User: I'm looking at a 94-residue minibinder aimed at nitrogen fixation protein NifQ from Acidithiobacillus, in a stretch that may be one domain of it. I'd like to go through a series of swaps, each round made on the best design so far.
The target reads: MKTAIYDILMSGRNPDEAFSDARFFALCISHRAMERKGNISMALGLETRQLRHLFSRYFPQIEESRSTAQCTKVYLHSAAGGTFLCQCQGKENKAPARDEETGDLVKLLLDHRAGVHQATEWVAAILAAGCLGNDHLWQDLGLTSREDLSDIIKHHFPGLYFKNTGNMKWKKFFYKQLCDQAEVRLCQAPSCAVCHDYAQCFGPEDANGWNLLAAQG
The starting binder reads: MSEEEKFLEKLKEFYEEFSEYMTEDQKEIYKKIMEVIENEGFSVELLKLLQKFRKSVRESELGDEIKKLLQKHFEAVNEPFNAIFELLDILDDD

The predicted pose of the binder on its target:
């Protein structure tokens, strides 16, 4: 479905930046904006500073249309992109990228990157945040198809793209990679108790990772 | 009906109901909004004009009650854009 926000973003895109990156960002941003579930930068897995940089680079004409006086959407928040679900009293505001699970996903993605480009870091964060959703990854991101998702993964993370030889659903594949990495580290651990505790804390939880990927259909 | 046509209808209904409360400058901006959506659809130019109208109402010599009336009802017409306005406000909060 075509959205007003997507069309506005793409009409104002920087023609010197890759169309496929701009399209990916516009689809993801418009999807999160339409969800209306609080802070958009948090939902995208980006700090406000990162989102601002993304806009300056990919959608500069949108930057030029900003209005500073109208919206007082304070939302209690938060320079760091805010904590919509206010999880803790007495804690500092956390960027979404500080969550242990999304941090592991971002590291996995970046370890398989094609090159050192700022956009790849933003794509990694957005993909990791999308993995926290309950549906197929491409649906949780607001993409139009699984092919859209596969194309962006091939472009930024070819190492993971070509490892998915069984054409596994992407969330299931990413959590399997993390589980396999956890097993390798635990095999170097000094005791079985450490291996057991590590799998419970850092590997795909038996229900969590695989249940999400099963829901991808 | 396309999303552009539905939005244009809402814009026309607002203008018909509230144009008597607008300044001449505001009326000109508003007519350009309707022209741009009709000719170009959803675009950066439309976004710029929507913001220009919002700013014109906010900064005008209109009485506070008229400003509140225009602002309240125009925000309702702009519901599809409220998310992007909120995003732009977040970008300004550094």
């Amino acid at each position: 479905m075509k959205t007003a926000i997507y069309d506005i973003l793409m009409s104002g895109r920087n023609p010197d930046e890759a169309f496929s990156d701009a399209r990916f960002f516009a689809l993801c941003i418009s999807h999160r904006a339409m969800e209306r579930k609080g802070n958009i930068s948090m939902a995208l897995g980006l700090e406000t500073r990162q989102l601002r940089h993304l806009f300056s680079r990919y959608f500069p004409q949108i930057e030029e249309s900003r209005s500073t006086a109208q919206c007082t959407k304070v939302y209690l928040h938060s320079a760091a992109g805010g904590t919509f679900l206010c999880q803790c009293q007495g804690k500092e505001n956390k960027a979404p990228a500080r969550d242990e699970e999304t941090g592991d996903l971002v590291k996995l993605l970046l370890d398989h990157r094609a090159g050192v480009h700022q956009a790849t870091e933003w794509v990694a964060a957005i993909l990791a945040a999308g993995c926290l959703g309950n549906d197929h990854l491409w649906q949780d991101l607001g993409l139009t198809s699984r092919e859209d998702l596969s194309d962006i993964i091939k472009h930024h993370f070819p190492g993971l793209y070509f490892k998915n030889t069984g054409n596994m659903k992407w969330k299931k594949f990413f959590y399997k990679q993390l589980c396999d990495q956890a097993e390798v580290r635990l095999c170097q651990a000094p005791s079985c108790a450490v291996c057991h505790d590590y799998a419970q804390c850092f590997g795909p939880e038996d229900a969590n990772g695989w249940n999400l990927l099963a829901a991808q259909g | 009906m396309s999303e552009e046509e539905k939005f244009l209808e809402k814009l026309k209904e607002f203008y018909e109901e509230f144009s008597e409360y607008m300044t001449e400058d505001q009326k000109e901006i508003y007519k350009k909004i309707m022209e741009v959506i009709e000719n170009e659809g959803f675009s950066v130019e439309l976004l710029k004009l929507l913001q220009k109208f919002r700013k014109s109402v906010r900064e005008s010599e209109l009485g506070d009650e008229i400003k509140k009336l225009l602002q309240k009802h125009f925000e309702a017409v702009n519901e599809p854009f409220n998310a992007i306005f909120e995003l732009l406000d977040i970008l300004d909060d550094d």
How does that start sit?

Advisor: One caution first: every structure and binding effect we discuss is a computer prediction, not something measured in a lab. In the model, binder helices 3 and 5 do most of the work. From helix 3, V44 and L47 rest on the target's I8 and I62, while K48 and R58 touch S65 and A69/Q70. From helix 5, L87 sits among the target's I40, L51 and F55, E86 lies along K73, and L88 meets R66. Just past that helix, L91 covers L51, R52 and F55, and D92 forms a salt bridge with R66. F42 and F81, both in loops, reach A4. One blemish is E4, whose negative charge sits close to the target's D7.

User: Round one pairs E86Y with I90M. Explain how that changes binding to the target.

Advisor: It is predicted to leave binding about as it was, so the start remains the running best. E86 lies against the target's K73, whereas Y86 only brushes G38, F84 and L85. I90, in the loop after helix 5, grazes T48 and R52, and M90 settles on S41 instead. L91 also loses its backbone hydrogen bond to R66. Giving up a negative charge beside K73 seems to cost little in this pairing.

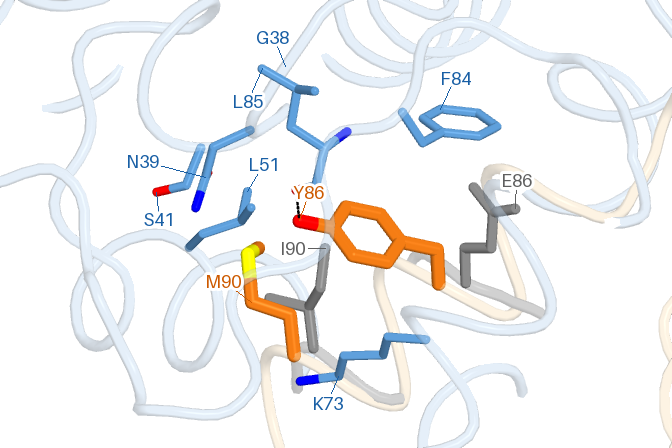
E86Y and I90M up close, with the old side chains in gray, the new ones in orange and the target's residues, including K73, S41 and G38, in blue. In every panel, a dashed line is a polar contact in that particular model; the text follows the consensus of the predictions, so the two can differ.

User: Next, E3D with L91R. I need a binder at least as good as the running best. Does this one clear the bar?

Advisor: No, it is predicted to fall short, and the start stays. E3, on helix 1, only grazes M1, T3 and A4. L91 has more to lose: it covers the target's L51, R52 and F55, and its backbone hydrogen-bonds to R52 and R66. The variant gets no reliable pose, so its new contacts can't be read. A likely problem is R91's positive charge arriving beside two target arginines, though E3D changes at the same time.

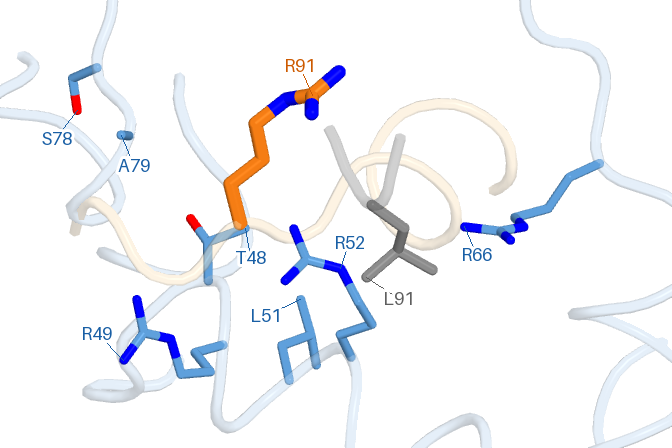
L91R, with the variant laid onto the earlier design's pose, near the target's L51, R52 and R66.

User: F42I and I84V together: gain, loss or neutral?

Advisor: Loss, by the prediction, so neither swap is kept. F42 sits in the loop before helix 3 and rests on the target's A4. I84, on helix 5, lightly touches I5, I8 and L9. Both replacements are still greasy but smaller, which may leave less surface to cover those residues. The model can't place this variant dependably, so that remains a guess, and the two swaps can't be separated.

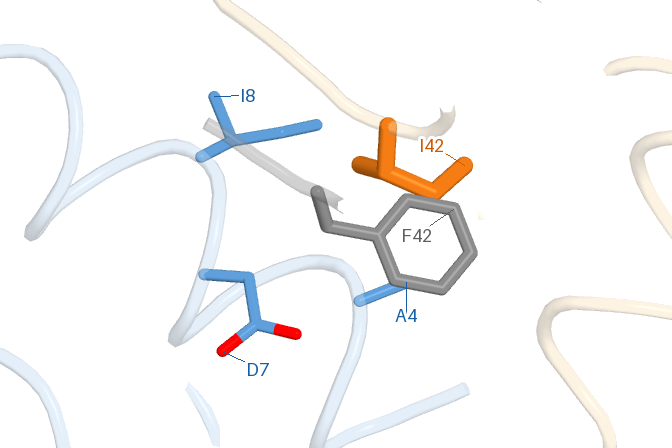
F42I beside the target's A4, D7 and I8.

User: How would V44N plus L87W change the interaction with the target?

Advisor: It would be expected to weaken it, and the start carries on. V44 touches I8, S11, Q61 and I62, with a backbone hydrogen bond to S11. L87 fills the space by I40, L51 and F55. Polar N44 is probably a poor match for the greasy I8 and I62. W87 is much bulkier than leucine, but with no trustworthy pose, its share of the loss is unknown.

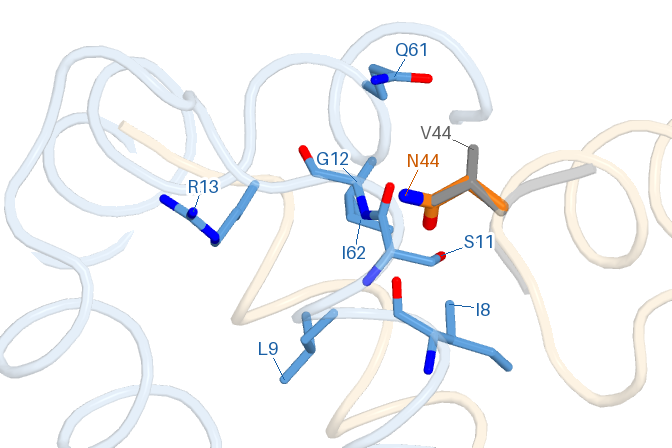
V44N, with the variant laid onto the earlier design's pose, around the target's I8, S11, Q61 and I62.

User: Now E3L and D89Q. What happens to binding?

Advisor: The prediction has it eroding, so both positions revert. E3 makes only light contact with M1, T3 and A4, while D89, on helix 5, lies against the target's C71. Each swap removes a negative charge from the binder. Whether that is the cause can't be told from the contacts, because the variant's pose isn't reliable.

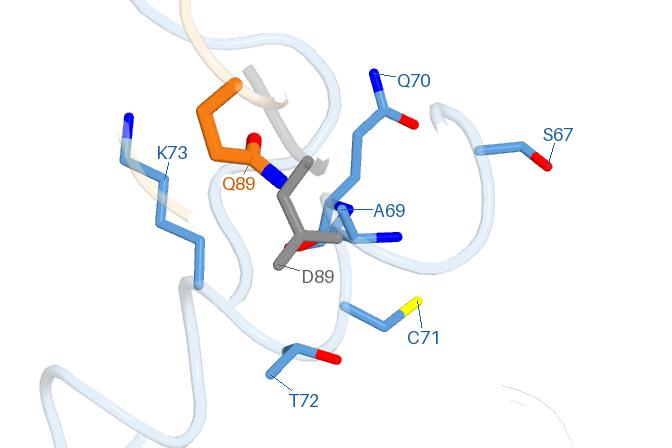
D89Q near the target's C71, K73 and Q70.

User: V44A with R58Q. Does it at least equal the running best?

Advisor: No, the modelled binding falls below it, and the start is still the one to beat. V44 has the same neighbors as before: I8, S11, Q61 and I62. R58, further along helix 3, lies over A69 and Q70. Alanine is greasy like valine but smaller, so it likely fills less of the space by I8 and I62. Q58 gives up a positive charge, and its part can't be isolated. Again, no dependable pose emerges.

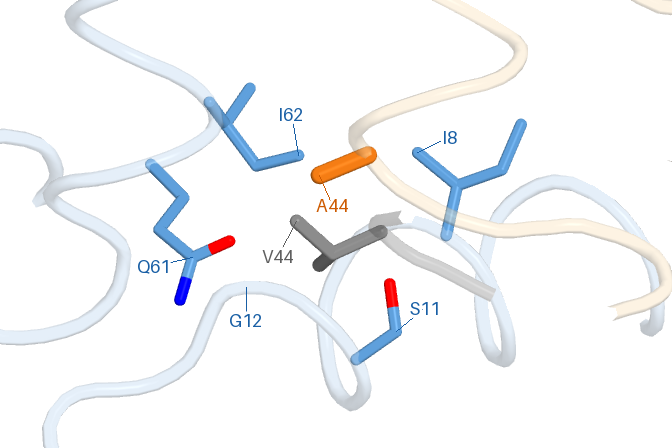
V44A beside the target's I8, S11, Q61 and I62.

User: Three at once: S43N, E86D and I90Y. Which label fits?

Advisor: Neutral, as predicted, so nothing is carried forward. N43 grazes I8 and S11 just as S43 does. E86 touches K73, but D86 has no steady target contact, probably because its side chain is shorter. Y90 gains a hydrogen bond to T48 and rests on it, where I90 only skims T48 and R52. Elsewhere, E3 picks up a hydrogen bond to M1's backbone, E79 gains a backbone hydrogen bond to R36, and L87 lets go of L51.

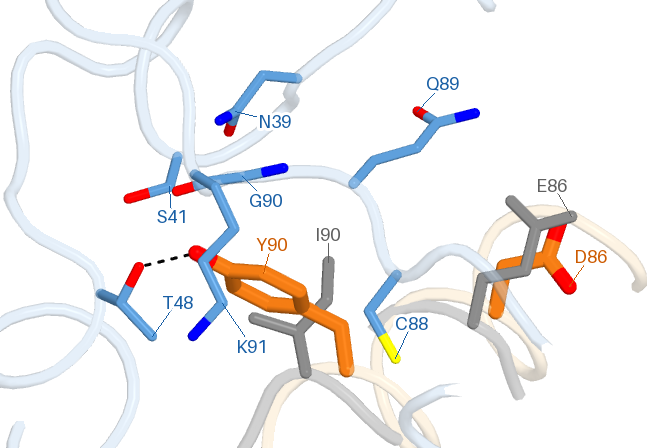
I90Y and E86D, with the target's T48, S41 and N39 among the residues drawn.

User: How would L47F and L87I together alter the interaction?

Advisor: They would be expected to strengthen it, so F47 and I87 join the running best. F47 keeps L47's two partners on the target, I8 and I62, and its larger aromatic side chain may cover them better. I87 still touches I40 and F55 but drops L51. The binder also shifts: I84 now rests on I5, and K48 leaves S65. The two swaps arrive together, so neither can claim the gain.

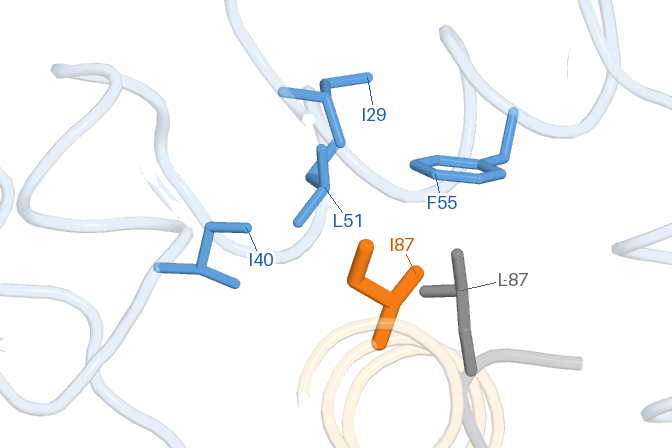
L87I among the target's I29, I40, L51 and F55.

User: On top of those, R58V and L91E. What's the short version?

Advisor: It boosts predicted binding by a large margin, and V58 and E91 are both kept. On contacts alone that is surprising. R58 lies on C71 and V74, while V58 barely meets T72. L91 covers R52, F55 and R66 and has backbone hydrogen bonds to R52 and R66, while E91 only skims R66. One plausible reason is that a negative charge suits this arginine-rich patch. The pose moves too: K48 forms a salt bridge with E64, E3 hydrogen-bonds to A4's backbone, and K55 reaches T68. In exchange, D94 loses its salt bridge with R52, F81 leaves A4 and I84 leaves I8.

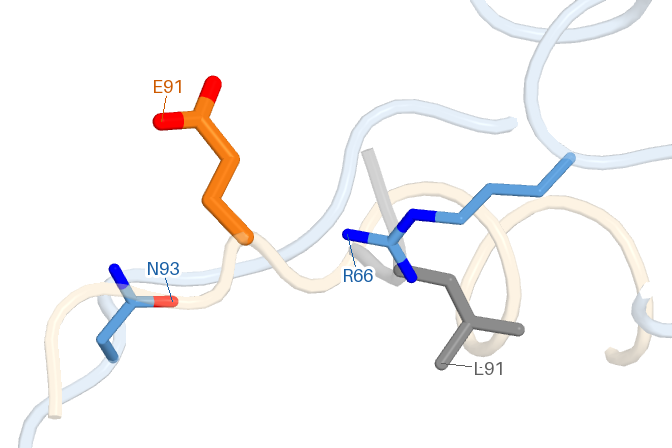
L91E near the target's R66 and N93, with the old binder laid onto the new pose.

User: Let me try F42Y while putting leucine back with E91L. Does that match the running best?

Advisor: No, it is predicted to fall far short, so F42 and E91 stay. Y42 keeps A4 but loses M1. L91 regains L51, R52 and F55, plus the backbone hydrogen bonds to R52 and R66, yet the ranking drops. Losing the negative charge near R66 may outweigh that greasy contact. The shifted pose also loses K55's contact with T68 and two side-chain hydrogen bonds to target backbone, E3's to A4 and E86's to I40. New links from K48 to Q61, D92 to R66 and D94 to R52 don't rescue it.

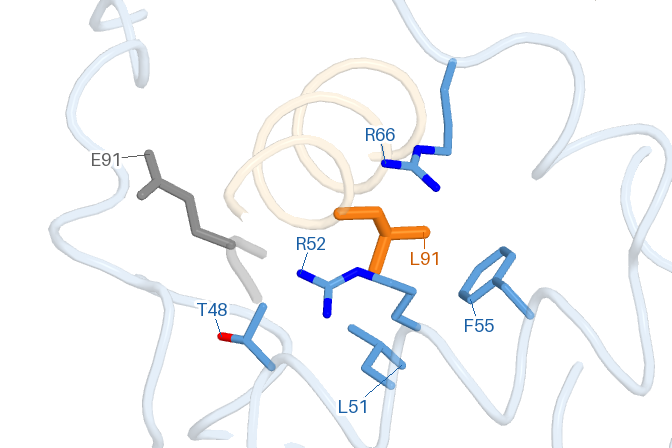
E91L by the target's L51, R52, F55 and R66, with the old binder laid onto the new pose.

User: K68I, E79R and D92S next. Gain, loss or neutral?

Advisor: Gain, in the prediction, and all three swaps enter the running best. The contacts don't explain it. Positions 68 and 79 are on helix 4 and have no steady target contact before or after. D92 holds a salt bridge with the target's R52, and S92 merely grazes that residue. So the one visible change at the interface is a loss, and the benefit can't be assigned to any of the three.

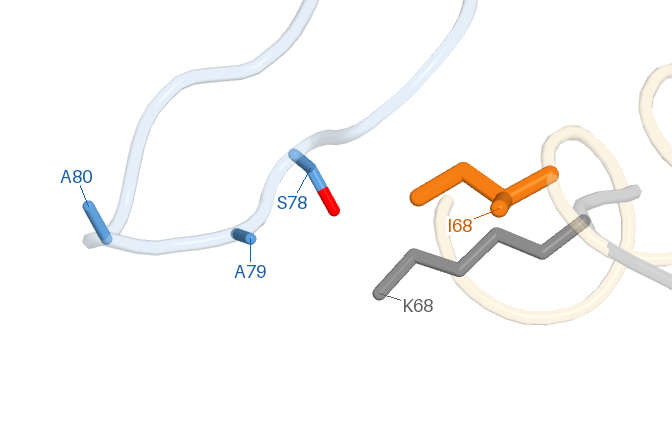
K68I, with the target's S78, A79 and A80 drawn.

User: How would I84L and I90E change things?

Advisor: They would be expected to weaken binding greatly, so both isoleucines stay. L84 keeps I5 and adds F55. I90 rests on T48, L51 and R52, with backbone hydrogen bonds to R52 and R66, but E90 keeps only the one to R66. A charged side chain is probably a poor replacement for a greasy one beside L51. In the shifted pose, K55 leaves T68 and E86 loses its hydrogen bond to I40's backbone. Q51 bonds to S65's backbone, K48 bonds to Q61, and E4 moves away from D7, all without saving the design.

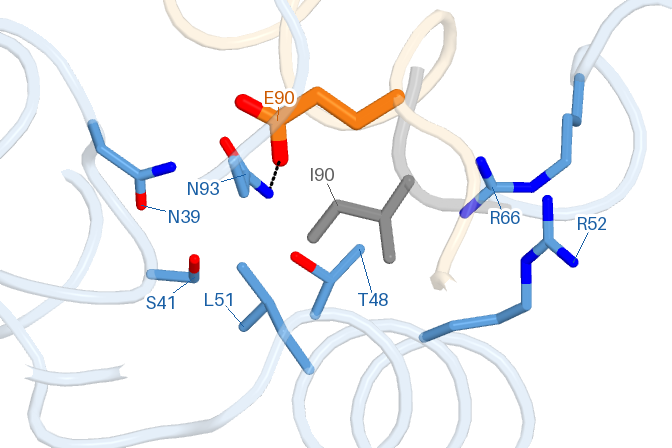
I90E near the target's T48, L51, R52 and R66.

User: And I90E combined with E91L, in brief?

Advisor: Predicted binding erodes badly, and the running best is unchanged. E90 does find partners, with hydrogen bonds to N39 and S41 and to the backbone of I40 and S41. L91 covers L51, R52 and F55, where E91 just skims Q70. Against that, I90's contacts with T48, L51 and R52 go, E86 lets go of I40, and K48 trades its salt bridge with E64 for a hydrogen bond to Q61. New polar bonds apparently don't make up for the greasy side chain at 90 and the negative charge at 91.

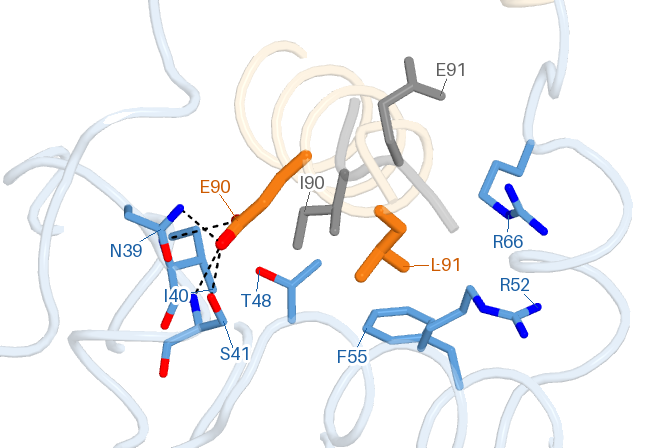
I90E and E91L together, among the target's N39, S41, R52 and F55.

User: V36S with P80E touches quieter positions. Does it reach the bar?

Advisor: No, the model puts it far below, and both swaps are dropped. V36, on helix 2, has no steady target contact, and P80, in the loop before helix 5, only brushes I5. The variant has no dependable pose, and the contacts don't show why so much is lost.

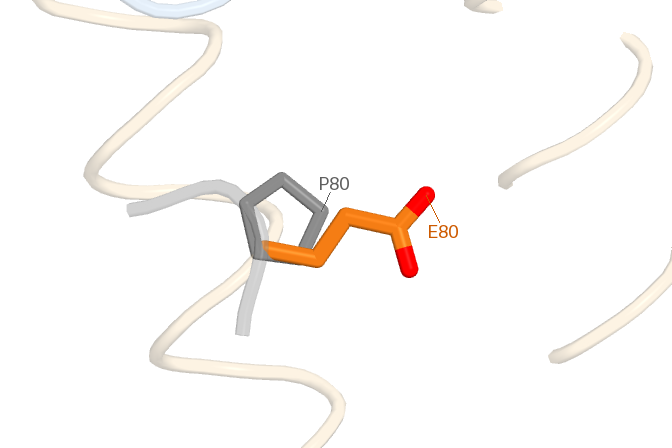
P80E, with the variant laid onto the earlier design's pose and no target residue close enough to be drawn.

User: K72E, F81K and E91L: what label?

Advisor: Loss, and a large one by prediction, so none is kept. K72 sits on helix 4 away from the target, and E72 does too. F81 rests on I8, while K81 moves to A4, probably because a charged lysine suits greasy I8 less well. L91 again gathers contacts, with R52, F55, I62 and R66. Meanwhile V44 leaves I62, K48 loses its salt bridge with E64, and E86 loses its hydrogen bond to I40's backbone.

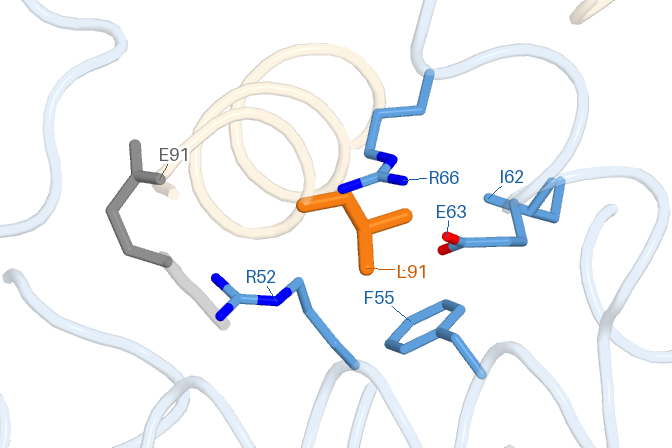
E91L near the target's R52, F55, I62 and R66, with the old binder laid onto the new pose.

User: How would F42Y, P80E and E91L together change the interaction?

Advisor: They would be expected to weaken it greatly, and the running best holds. Y42 still rests on A4, and E80 still brushes I5. L91 takes up L51, R52 and F55 with a backbone hydrogen bond to R52, as K55 leaves T68 and V44 leaves I62. The loss of negative charge at 91 may matter again, but three swaps move at once.

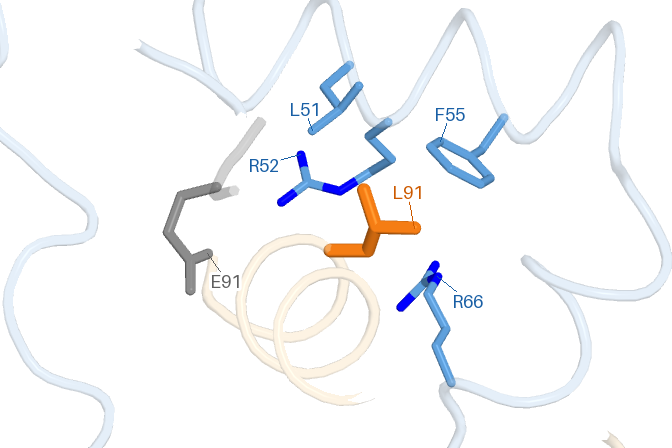
E91L beside the target's L51, R52, F55 and R66, with the old binder laid onto the new pose.

User: That was the last round. Which design stands, and what does it look like?

Advisor: The best is the one carrying L47F, R58V, K68I, E79R, L87I, L91E and D92S, predicted to bind far better than the start, with a confident modelled interface.
Its sequence reads: MSEEEKFLEKLKEFYEEFSEYMTEDQKEIYKKIMEVIENEGFSVELFKLLQKFRKSVVESELGDEIKILLQKHFEAVNRPFNAIFEILDIESDD

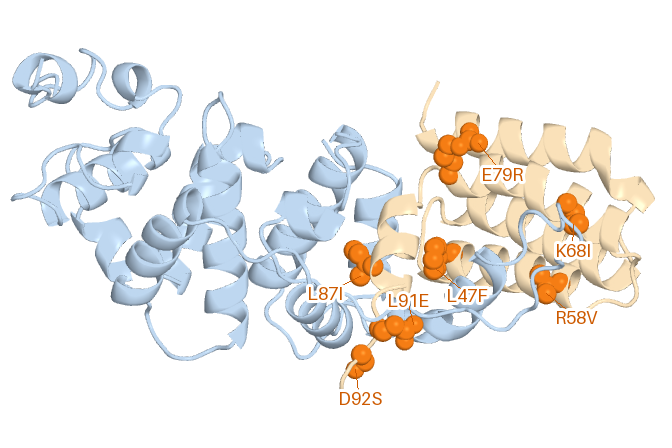
The whole final complex, with the target in pale blue, the binder in pale orange and the side chains that differ from the start as orange spheres.

User: So what does this target want from a binder?

Advisor: The predictions favor a greasy core with charges placed around it. On helix 3, keep V44 by I62 and F47 over I8 and I62; asparagine and alanine at 44 both came in losing pairs. On helix 5, I87 suits L51 and F55, and I84 suits I5. At 90, stay greasy: isoleucine serves well, methionine and tyrosine held level in their combinations, and glutamate sat in two heavy losses.

Around that core, K48 pairs with E64, D89 with K73, and E86 hydrogen-bonds to I40's backbone. At 91, near R66, glutamate looks best. Arginine came with a loss, and every return to leucine came with a large one, despite more contacts. So a longer contact list isn't a safe guide here.

Keep F42 on A4 and F81 on I8, and be wary of P80E, though none of those swaps was tried alone. Nearly all these lessons come from combined swaps, so treat them as leanings. E4 still sits close to D7, a like-charge clash no swap here addresses directly.